The binder, a nanobody (VHH), covers a largely helical face of a HEAT repeat domain-containing protein from a marine sediment metagenome. All structures and outcomes described here come from computation rather than measurement.

Target sequence: MAENKDVEGLIGVLIHNKNKHIVKRAIFALGEIKDKKAVEPLIEVGLKSGLITIRSAAIRALGDIGSNEAVKPLTMLMNDEKEKLNVREEISEVLGKIASEEVVTSLIAALG

Starting binder: QVQLVESGGGLVQAGGSLRLSCTASGRTSNILIMAWFRQAPGKERDRVSAILVAIGKAWYHDSVKGRFTISRDNAKNTVYLQMNSLKPEDTAVYYCAALHYESEKYSDYKAYWGQGTQVTVSS

A model of the two together, with the target as the first chain:
């Protein structure tokens, strides 16, 4: 209950707040809480931020949460030639962390 | 939009080795995972190995760990399965599969399969 409200409040900060330092702290907190409700907002707002520091924070938070839902969007960003090299290297580390045998086999099982 | 062609199967004595290849063509930059499956007669298709192509991280079914190695040659869009210490129970048709994303949409995956290549391990 209180943990659930905290997550929604932090997601609200991520989406609406204009102060990059406050947003970055919210992203870090979402990664520590590990609630999957944060995954979609981190992908749609955090990974798509124009600010490298926010994208990097979102990448790390997605790694901490560990949801398989992040594998595709992180791979797409890693393959984007416009993305900075150091961000792409960070994505590689995070993908290695979240793409566990169970996650990969679940994605492959959807193949039939 | 993605075609997969396997090769390298054949007949081998127990304890022997084979190397399977799977070459992808078409929109290969959108391939997320490449994998090997196998299907023995009368059995369901089973997982063998997979690789997350962007970073080269590999996974193996327990029954093949230490004996099989999956790898990728990025320049050739080819995935290999090096199969060592082969056993009669490894006899199966081996299929290459690719999980491909078609768009930016979050869960818009599509699967592509090769025709399969026969591996027969005689005792």
């Amino acid at each position: 209950m209180a943990e659930n409200k905290d997550v929604e409040g932090l997601i609200g900060v991520l989406i609406h707040n204009k102060n990059k330092h406050i947003v970055k702290r919210a992203i870090f907190a979402l990664g520590e809480i590990k609630d999957k409700k944060a995954v979609e907002p981190l992908i749609e707002v955090g990974l798509k931020s124009g600010l490298i520091t926010i994208r990097s924070a979102a990448i790390r938070a997605l790694g901490d949460i560990g949801s398989n839902e992040a594998v595709k969007p992180l791979t797409m960003l890693m393959n984007d030639e416009k993305e900075k090299l150091n961000v792409r290297e960070e994505i590689s580390e995070v993908l290695g962390k979240i793409a566990s045998e169970e996650v990969v086999t679940s994605l492959i099982a959807a193949l039939g | 939009q993605v075609q997969l062609v396997e090769s390298g199967g054949g007949l081998v004595q127990a304890g022997g080795s084979l190397r399977l290849s799977c070459t992808a063509s078409g929109r290969t930059s959108n391939i997320l995972i490449m994998a090997w499956f196998r299907q023995a007669p009368g059995k369901e298709r089973d997982r063998v190995s997979a690789i997350l192509v962007a970073i080269g991280k590999a996974w193996y079914h327990d029954s093949v760990k230490g004996r099989f190695t999956i790898s990728r040659d990025n320049a050739k869009n080819t995935v290999y399965l090096q199969m060592n210490s082969l056993k009669p129970e490894d006899t199966a048709v081996y299929y290459c599969a690719a999980l491909h994303y078609e768009s930016e949409k979050y869960s818009d995956y599509k699967a592509y399969w090769g025709q399969g290549t026969q591996v027969t391990v005689s005792s």

Numbering is sequential along each chain and follows no antibody scheme. At the start, the binder's CDR3 lies across target K72 and M76, and its CDR2 reaches the stretch from S92 to V104. Framework and CDR residues together cover the target's hydrophobic L107, I108 and L111. All substitutions are in the binder, and each candidate is made from and compared with the best design so far, the incumbent.

## Candidate 1: Y101F/E104W

In CDR3, Y101 rests against target K72 and M76, and E104 against M76. According to the prediction, Y101F/E104W makes the binder better at holding the target, and this candidate becomes the incumbent. F101 keeps the tyrosine's partners, while W104 spreads over target K48, P73 and M76. Binder S29 and R47 gain hydrogen bonds to target N79 and the G112 backbone, respectively, and binder A97 meets target L111. The broad indole plausibly buries more surface than glutamate, but neither substitution is tested alone.

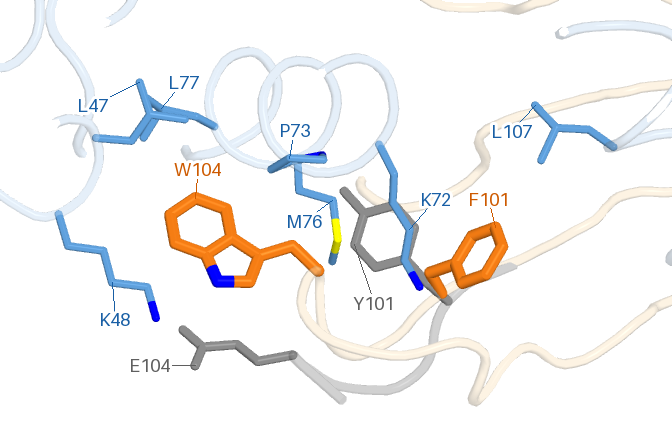
E104W/Y101F near target K48, K72, P73 and M76, with the old binder laid onto the new pose, old side chains in gray, new ones in orange and target residues in blue. Each close-up shows one of several predicted models, with close polar atoms joined by dashes; the text follows the consensus of the predictions, so the two can differ.

## Candidate 2: A54P

A54, in CDR2, only grazes target T75 and M78. Carrying A54P, the modelled complex appears about as stable as the incumbent, which is retained. Proline sits more closely against both residues, and binder I55 gains contact with target S92. The loop seems to accommodate the ring without profiting from it.

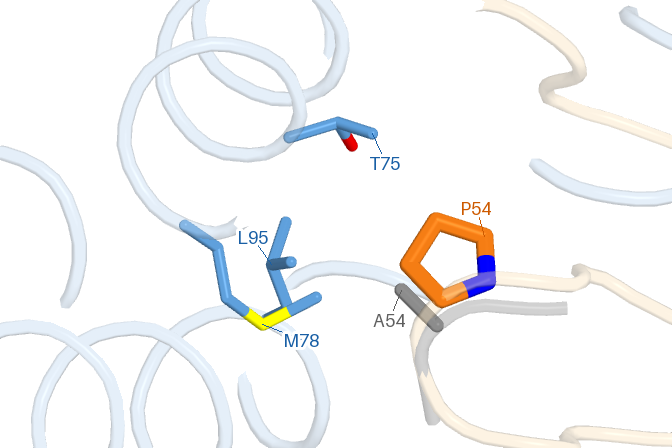
A54P with target T75, M78 and L95.

## Candidate 3: N30Y

N30, in CDR1, has no persistent partner on the target. N30Y is predicted to have a neutral influence on binding and is not kept. The tyrosine reaches target M76, and binder K57 settles against target A99. A contact at the rim, probably still partly exposed to water, may be worth little.

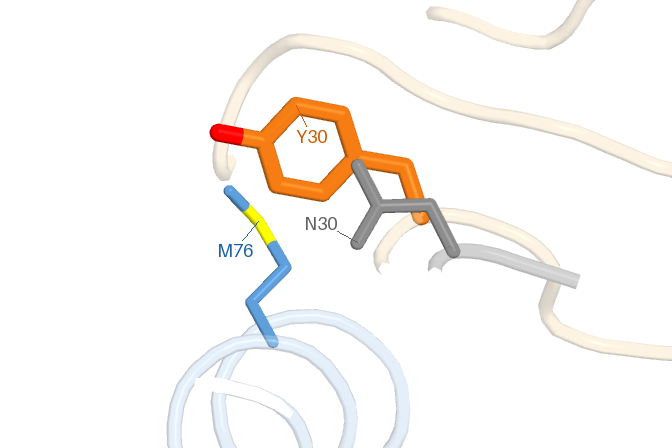
N30Y with target M76.

## Candidate 4: A97S

A97, at the base of CDR3, lies against target L111. In the model, A97S likely leaves complex formation unaffected, so the incumbent stands. Serine keeps the contact, and binder K57 gains packing and a hydrogen bond to the backbone at target A99. Serine's similarly small size may explain the tolerance.

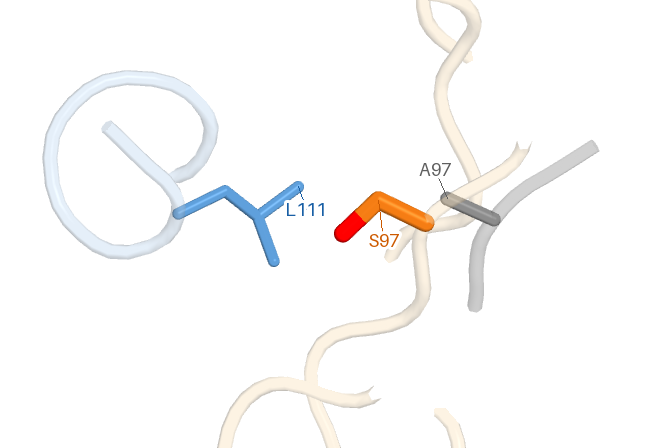
A97S with target L111.

## Candidate 5: A111S

Binder A111, near the end of CDR3, brushes target L111. According to the prediction, A111S makes the binder no better or worse at holding the target, and it is set aside. Serine is equally peripheral, while binder W59 loses contact with target V104. So light a contact probably cannot distinguish these small side chains.

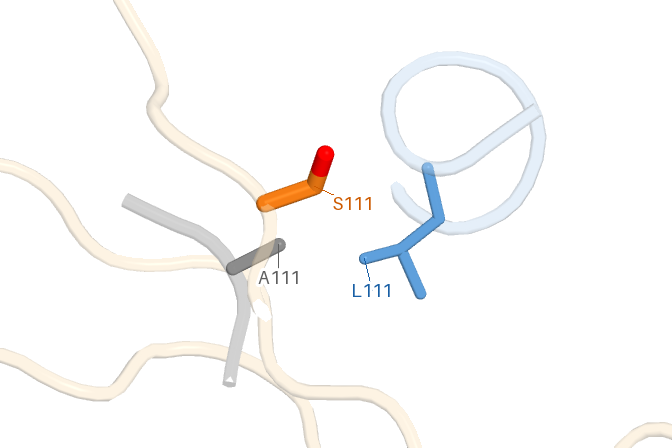
A111S with target L111.

## Candidate 6: L32W/I55F

L32 in CDR1 contacts target T75, and I55 in CDR2 contacts target L95. Carrying L32W/I55F, the predicted complex appears far less stable than the incumbent, and the pair is discarded. The binder cannot be placed reliably, so its new contacts are unknown. Aromatic rings may crowd sites that fit branched aliphatic side chains, although either substitution could be responsible.

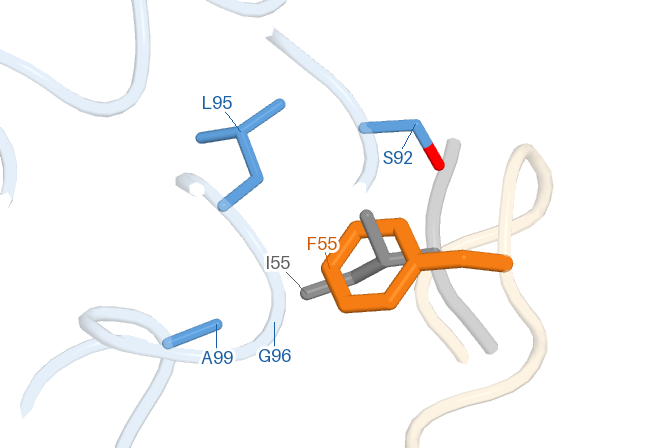
I55F with target S92, L95, G96 and A99.

## Candidate 7: I33V/Y109K

I33 in CDR1 sits against target V104 and L107, while Y109 in CDR3 has no consistent contact in this incumbent. I33V/Y109K is predicted to disfavor binding and is not carried forward. V33 keeps L107 but loses V104, and K109 lies against target A110. Binder R47 loses its bond to target G112 and binder F101 leaves target M76, although binder K57 bonds to the target A99 backbone. Thinner hydrophobic packing or an added positive charge near target K72 could each contribute.

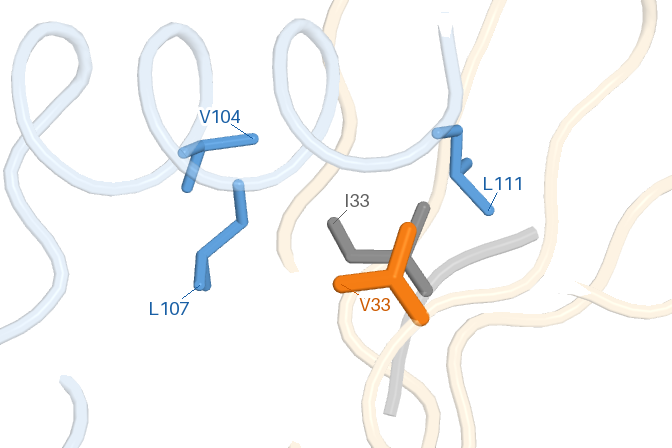
I33V with target V104, L107 and L111.

## Candidate 8: A54P/Y106F

A54 lightly touches target T75 and M78, and Y106 in CDR3 skims target K72. In the model, A54P/Y106F likely leaves complex formation unaffected, and the incumbent remains. P54 again fits against T75 and M78, while F106 has no lasting contact. Binder F101 gains target T75, and binder W59 loses target V104. Since A54P alone is also neutral, the tyrosine hydroxyl seems dispensable in this design.

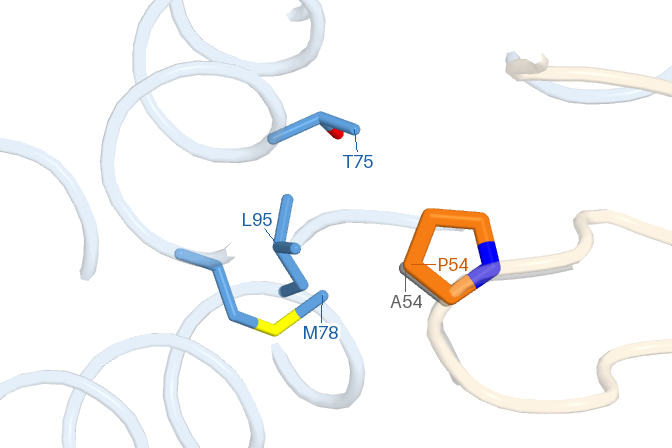
A54P with target T75, M78 and L95.

## Candidate 9: L99M

Binder L99, in CDR3, nestles among target L107, A110 and L111. According to the prediction, L99M makes the binder neither better nor worse at holding the target, so leucine stays. Methionine keeps L107 and L111 but gives up A110. Binder A35 and F37 gain target I108, F37 also reaches target G112, and binder A97 loses target L111. A flexible hydrophobic side chain of similar volume apparently serves as well.

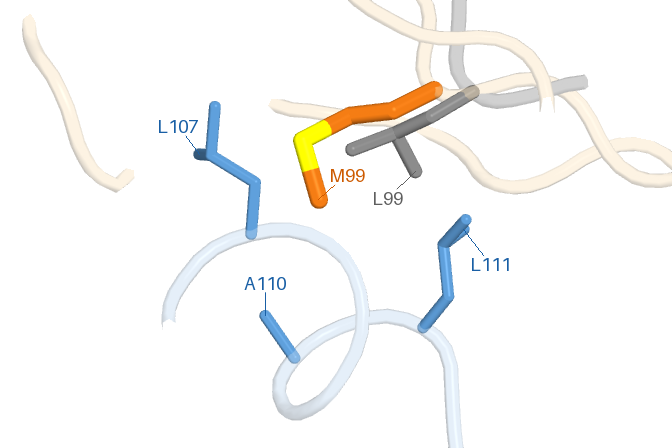
L99M with target L107, A110 and L111.

## Candidate 10: L99F/S103G

L99 occupies the same hydrophobic patch, and the backbone of S103, also in CDR3, hydrogen-bonds to target K72. Carrying L99F/S103G, the modelled complex appears less stable than the incumbent, and both substitutions are dropped. No dependable binding geometry emerges. The rigid ring may fit the patch poorly, or glycine may loosen the loop that meets K72.

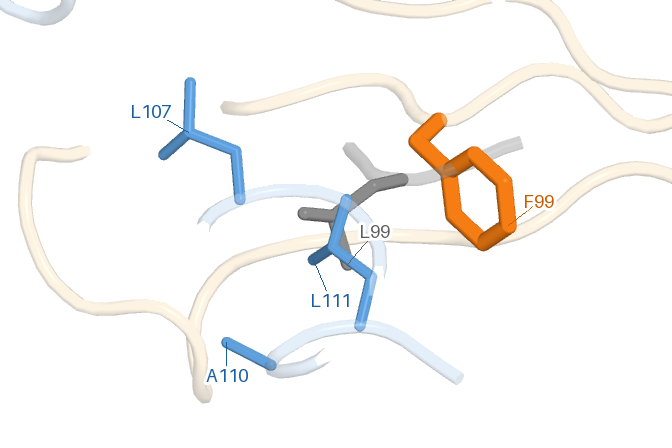
L99F with target L107, A110 and L111.

## Candidate 11: S107D

Binder S107, in CDR3, is at the fringe of target K72. S107D is predicted to favor binding strongly, and this candidate becomes the incumbent. The aspartate still makes only glancing contact with K72. Binder W104 shifts from target K48 and M76 to E40. In CDR2, I55 gains target S92, K57 bonds to the target A99 backbone, and W59 loses target V104. Attraction between the carboxylate and K72, or a change in loop shape, may help, but direct contacts do not explain so large a gain.

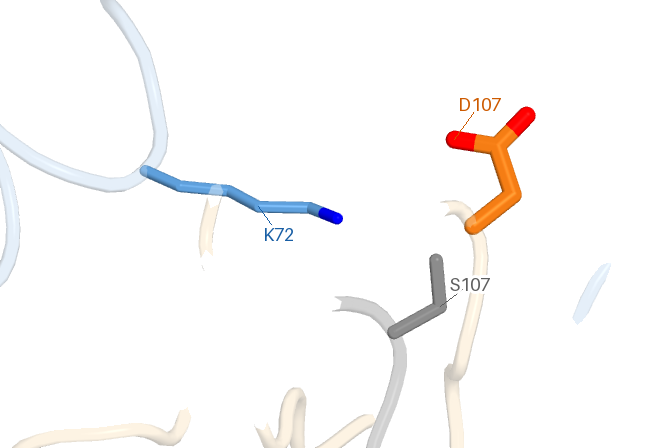
S107D with target K72.

## Candidate 12: L52Q

L52, in CDR2, makes slight contact with target A99 and L107. In the model, L52Q likely disfavors complex formation by a wide margin, and it is rejected. Glutamine grazes target A99 and V104, and binder A111 loses target L111. These small changes hardly account for the outcome. Leucine may support the loop or shield a hydrophobic surface where an amide is costly to bury.

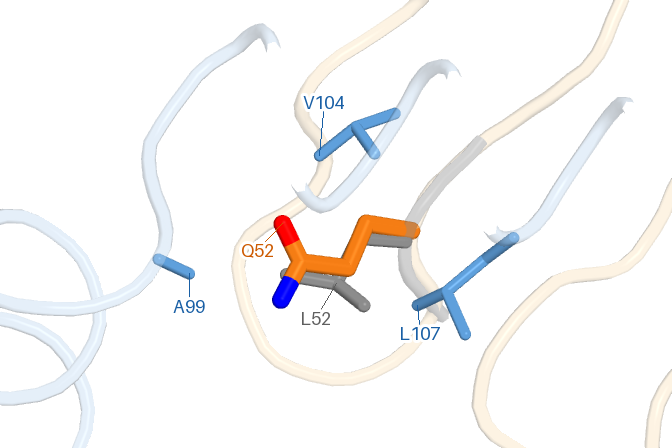
L52Q with target A99, V104 and L107.

## Candidate 13: A50E/A54S

In CDR2, A50 lies against target I108, and A54 skirts target T75, M78 and L95. According to the prediction, A50E/A54S makes the binder much worse at holding the target, and the incumbent is retained. E50 presses against target V104 and I108, while S54 stays marginal. Binder R47 and W59 lose I108, although binder I33 gains it, and binder W104 loses target E40. Burying a carboxylate against hydrophobic residues is the likelier cost, but the serine's share is not isolated.

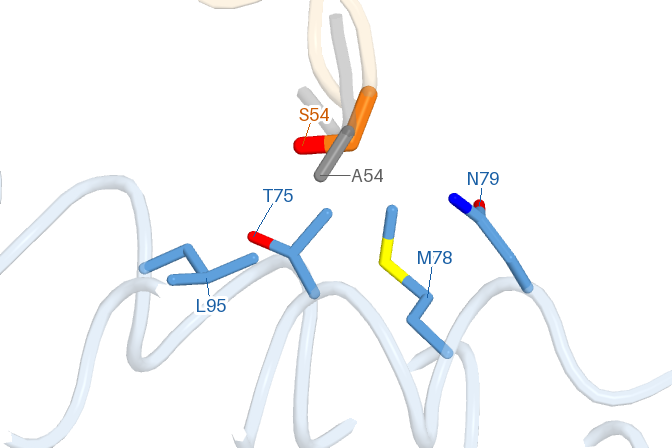
A54S with target T75, M78, N79 and L95.

## Candidate 14: Y109N

In the current incumbent, binder Y109 leans on target K72 and L107. Carrying Y109N, the predicted complex appears more stable, and this candidate takes over as the incumbent. Asparagine trades that packing for a hydrogen bond to K72, with no other contact changes. A compact amide that can accept a bond from lysine seems to suit this site better than a large ring.

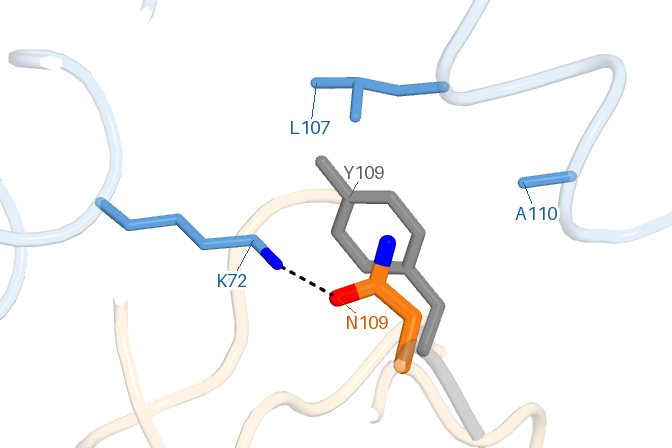
Y109N with target K72, L107 and A110.

## Candidate 15: A54H

A54 remains in loose contact with target T75, M78 and L95. A54H is predicted to disfavor binding and is not adopted. Histidine lies against T75 and M78 and hydrogen-bonds to target N79, while binder L52 and W59 gain target V104. The added contacts do not explain the decline. Unlike the compact proline, imidazole may bring a cost in crowding or desolvation that outweighs them.

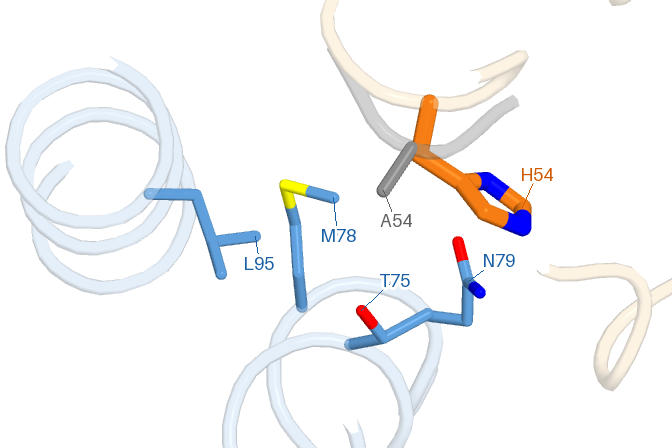
A54H with target T75, M78, N79 and L95.

## Candidate 16: K57R/F101W

K57 in CDR2 hydrogen-bonds to the backbone of target A99, and F101 in CDR3 covers target K72, T75 and M76. In the model, K57R/F101W likely disfavors complex formation severely, so the incumbent stands. The binder's placement becomes too uncertain for contacts to be assigned. Both substitutions enlarge a side chain that already engages the target, and either might disturb the fit.

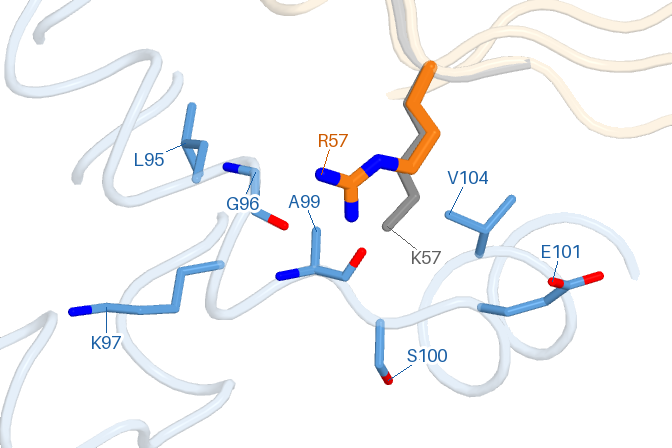
K57R near target G96, A99, S100 and E101, with the variant laid onto the earlier design's pose.

## Candidate 17: L99T

Binder L99 still contacts target L107, A110 and L111. According to the prediction, L99T makes the binder far worse at holding the target, and leucine is kept. The model finds no convincing arrangement of the complex. Threonine is shorter, β-branched and polar, so it probably fails to fill a hydrophobic site that both leucine and methionine can occupy.

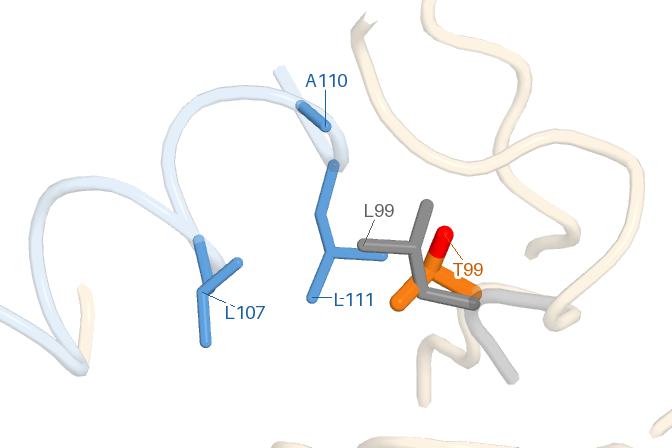
L99T with target L107, A110 and L111.

## Candidate 18: N30V/K57Q

N30 now brushes target M76 and N79, and K57 bonds to the target A99 backbone. Carrying N30V/K57Q, the modelled complex appears much less stable than the incumbent, and the pair is discarded. V30 makes no regular contact, and Q57 stays near A99 without the hydrogen bond. Position 30 accepted tyrosine earlier, which casts suspicion on the loss of lysine, although valine is not tested separately.

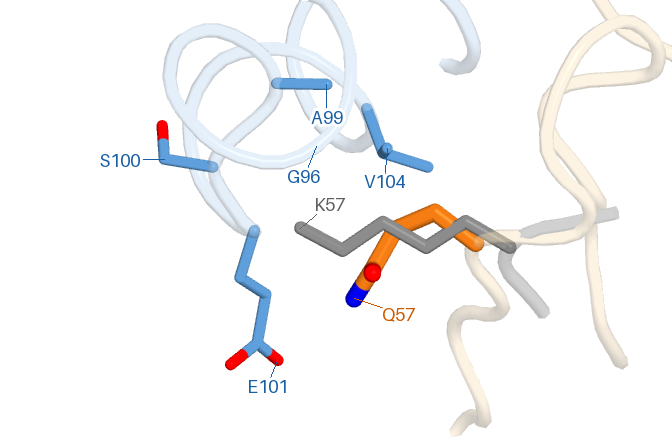
K57Q with target G96, A99, S100, E101 and V104.

## Candidate 19: N109W

Binder N109 hydrogen-bonds to target K72. N109W is predicted to disfavor binding strongly and is not kept. Tryptophan loses this bond and lies against target A110. Binder W104 leaves target E40 and E44 for L47 and K48, and binder K57 exchanges its bond to target A99 for contact with S100. The bulky ring appears both to remove a useful polar contact and to shift the binder's seating.

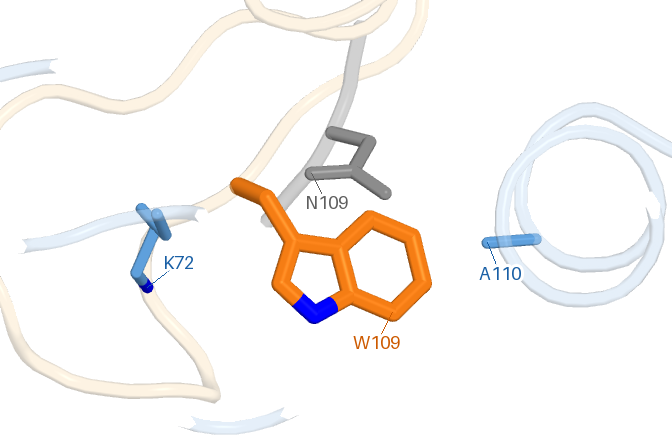
N109W with target K72 and A110.

## Final design and the target's preferences

The best design overall is candidate 14, which carries Y101F/E104W/S107D/Y109N, all in CDR3. It is predicted to bind far better than the starting nanobody, with moderate confidence in the modelled interface.

Final binder: QVQLVESGGGLVQAGGSLRLSCTASGRTSNILIMAWFRQAPGKERDRVSAILVAIGKAWYHDSVKGRFTISRDNAKNTVYLQMNSLKPEDTAVYYCAALHFESWKYDDNKAYWGQGTQVTVSS

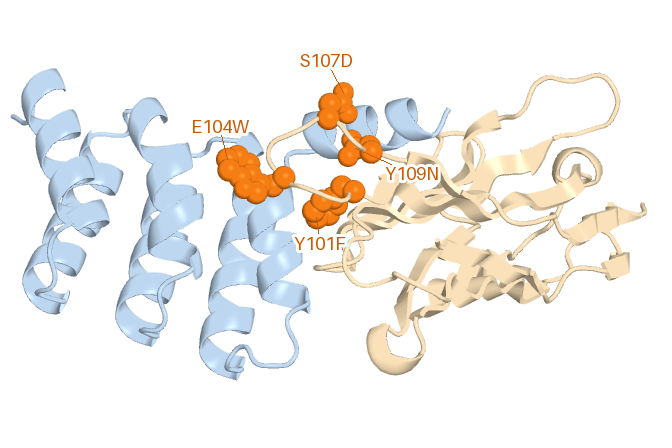
The whole final complex, with the target in pale blue, the binder in pale orange and the side chains that differ from the start as orange spheres.

The predictions favor hydrophobic cover for target L107, I108 and L111, supplied by binder I33, F37, A50, W59 and L99. Position 99 suits leucine or methionine, and position 52 prefers leucine to glutamine despite its light contacts.

Around target K72, they favor aspartate at binder position 107 and a small hydrogen-bond acceptor, asparagine, at 109. The aromatic pair F101 and W104 flanks this site. F101 covers target K72, T75 and M76, while W104 extends from P73 to E40, I43 and E44, hydrogen-bonding to the last. Binder K105 forms a salt bridge with target E40, and binder K57 and R47 bond to the target backbone at A99 and G112, respectively.

In the binder, the predictions disfavor threonine at 99, tryptophan at 109 and histidine at 54. Paired substitutions also suggest, less firmly, avoiding a charge at 50, larger rings at 32, 55 or 101, and replacement of K57. Added contact at the rim, as at positions 30 and 54, brings no predicted gain by itself.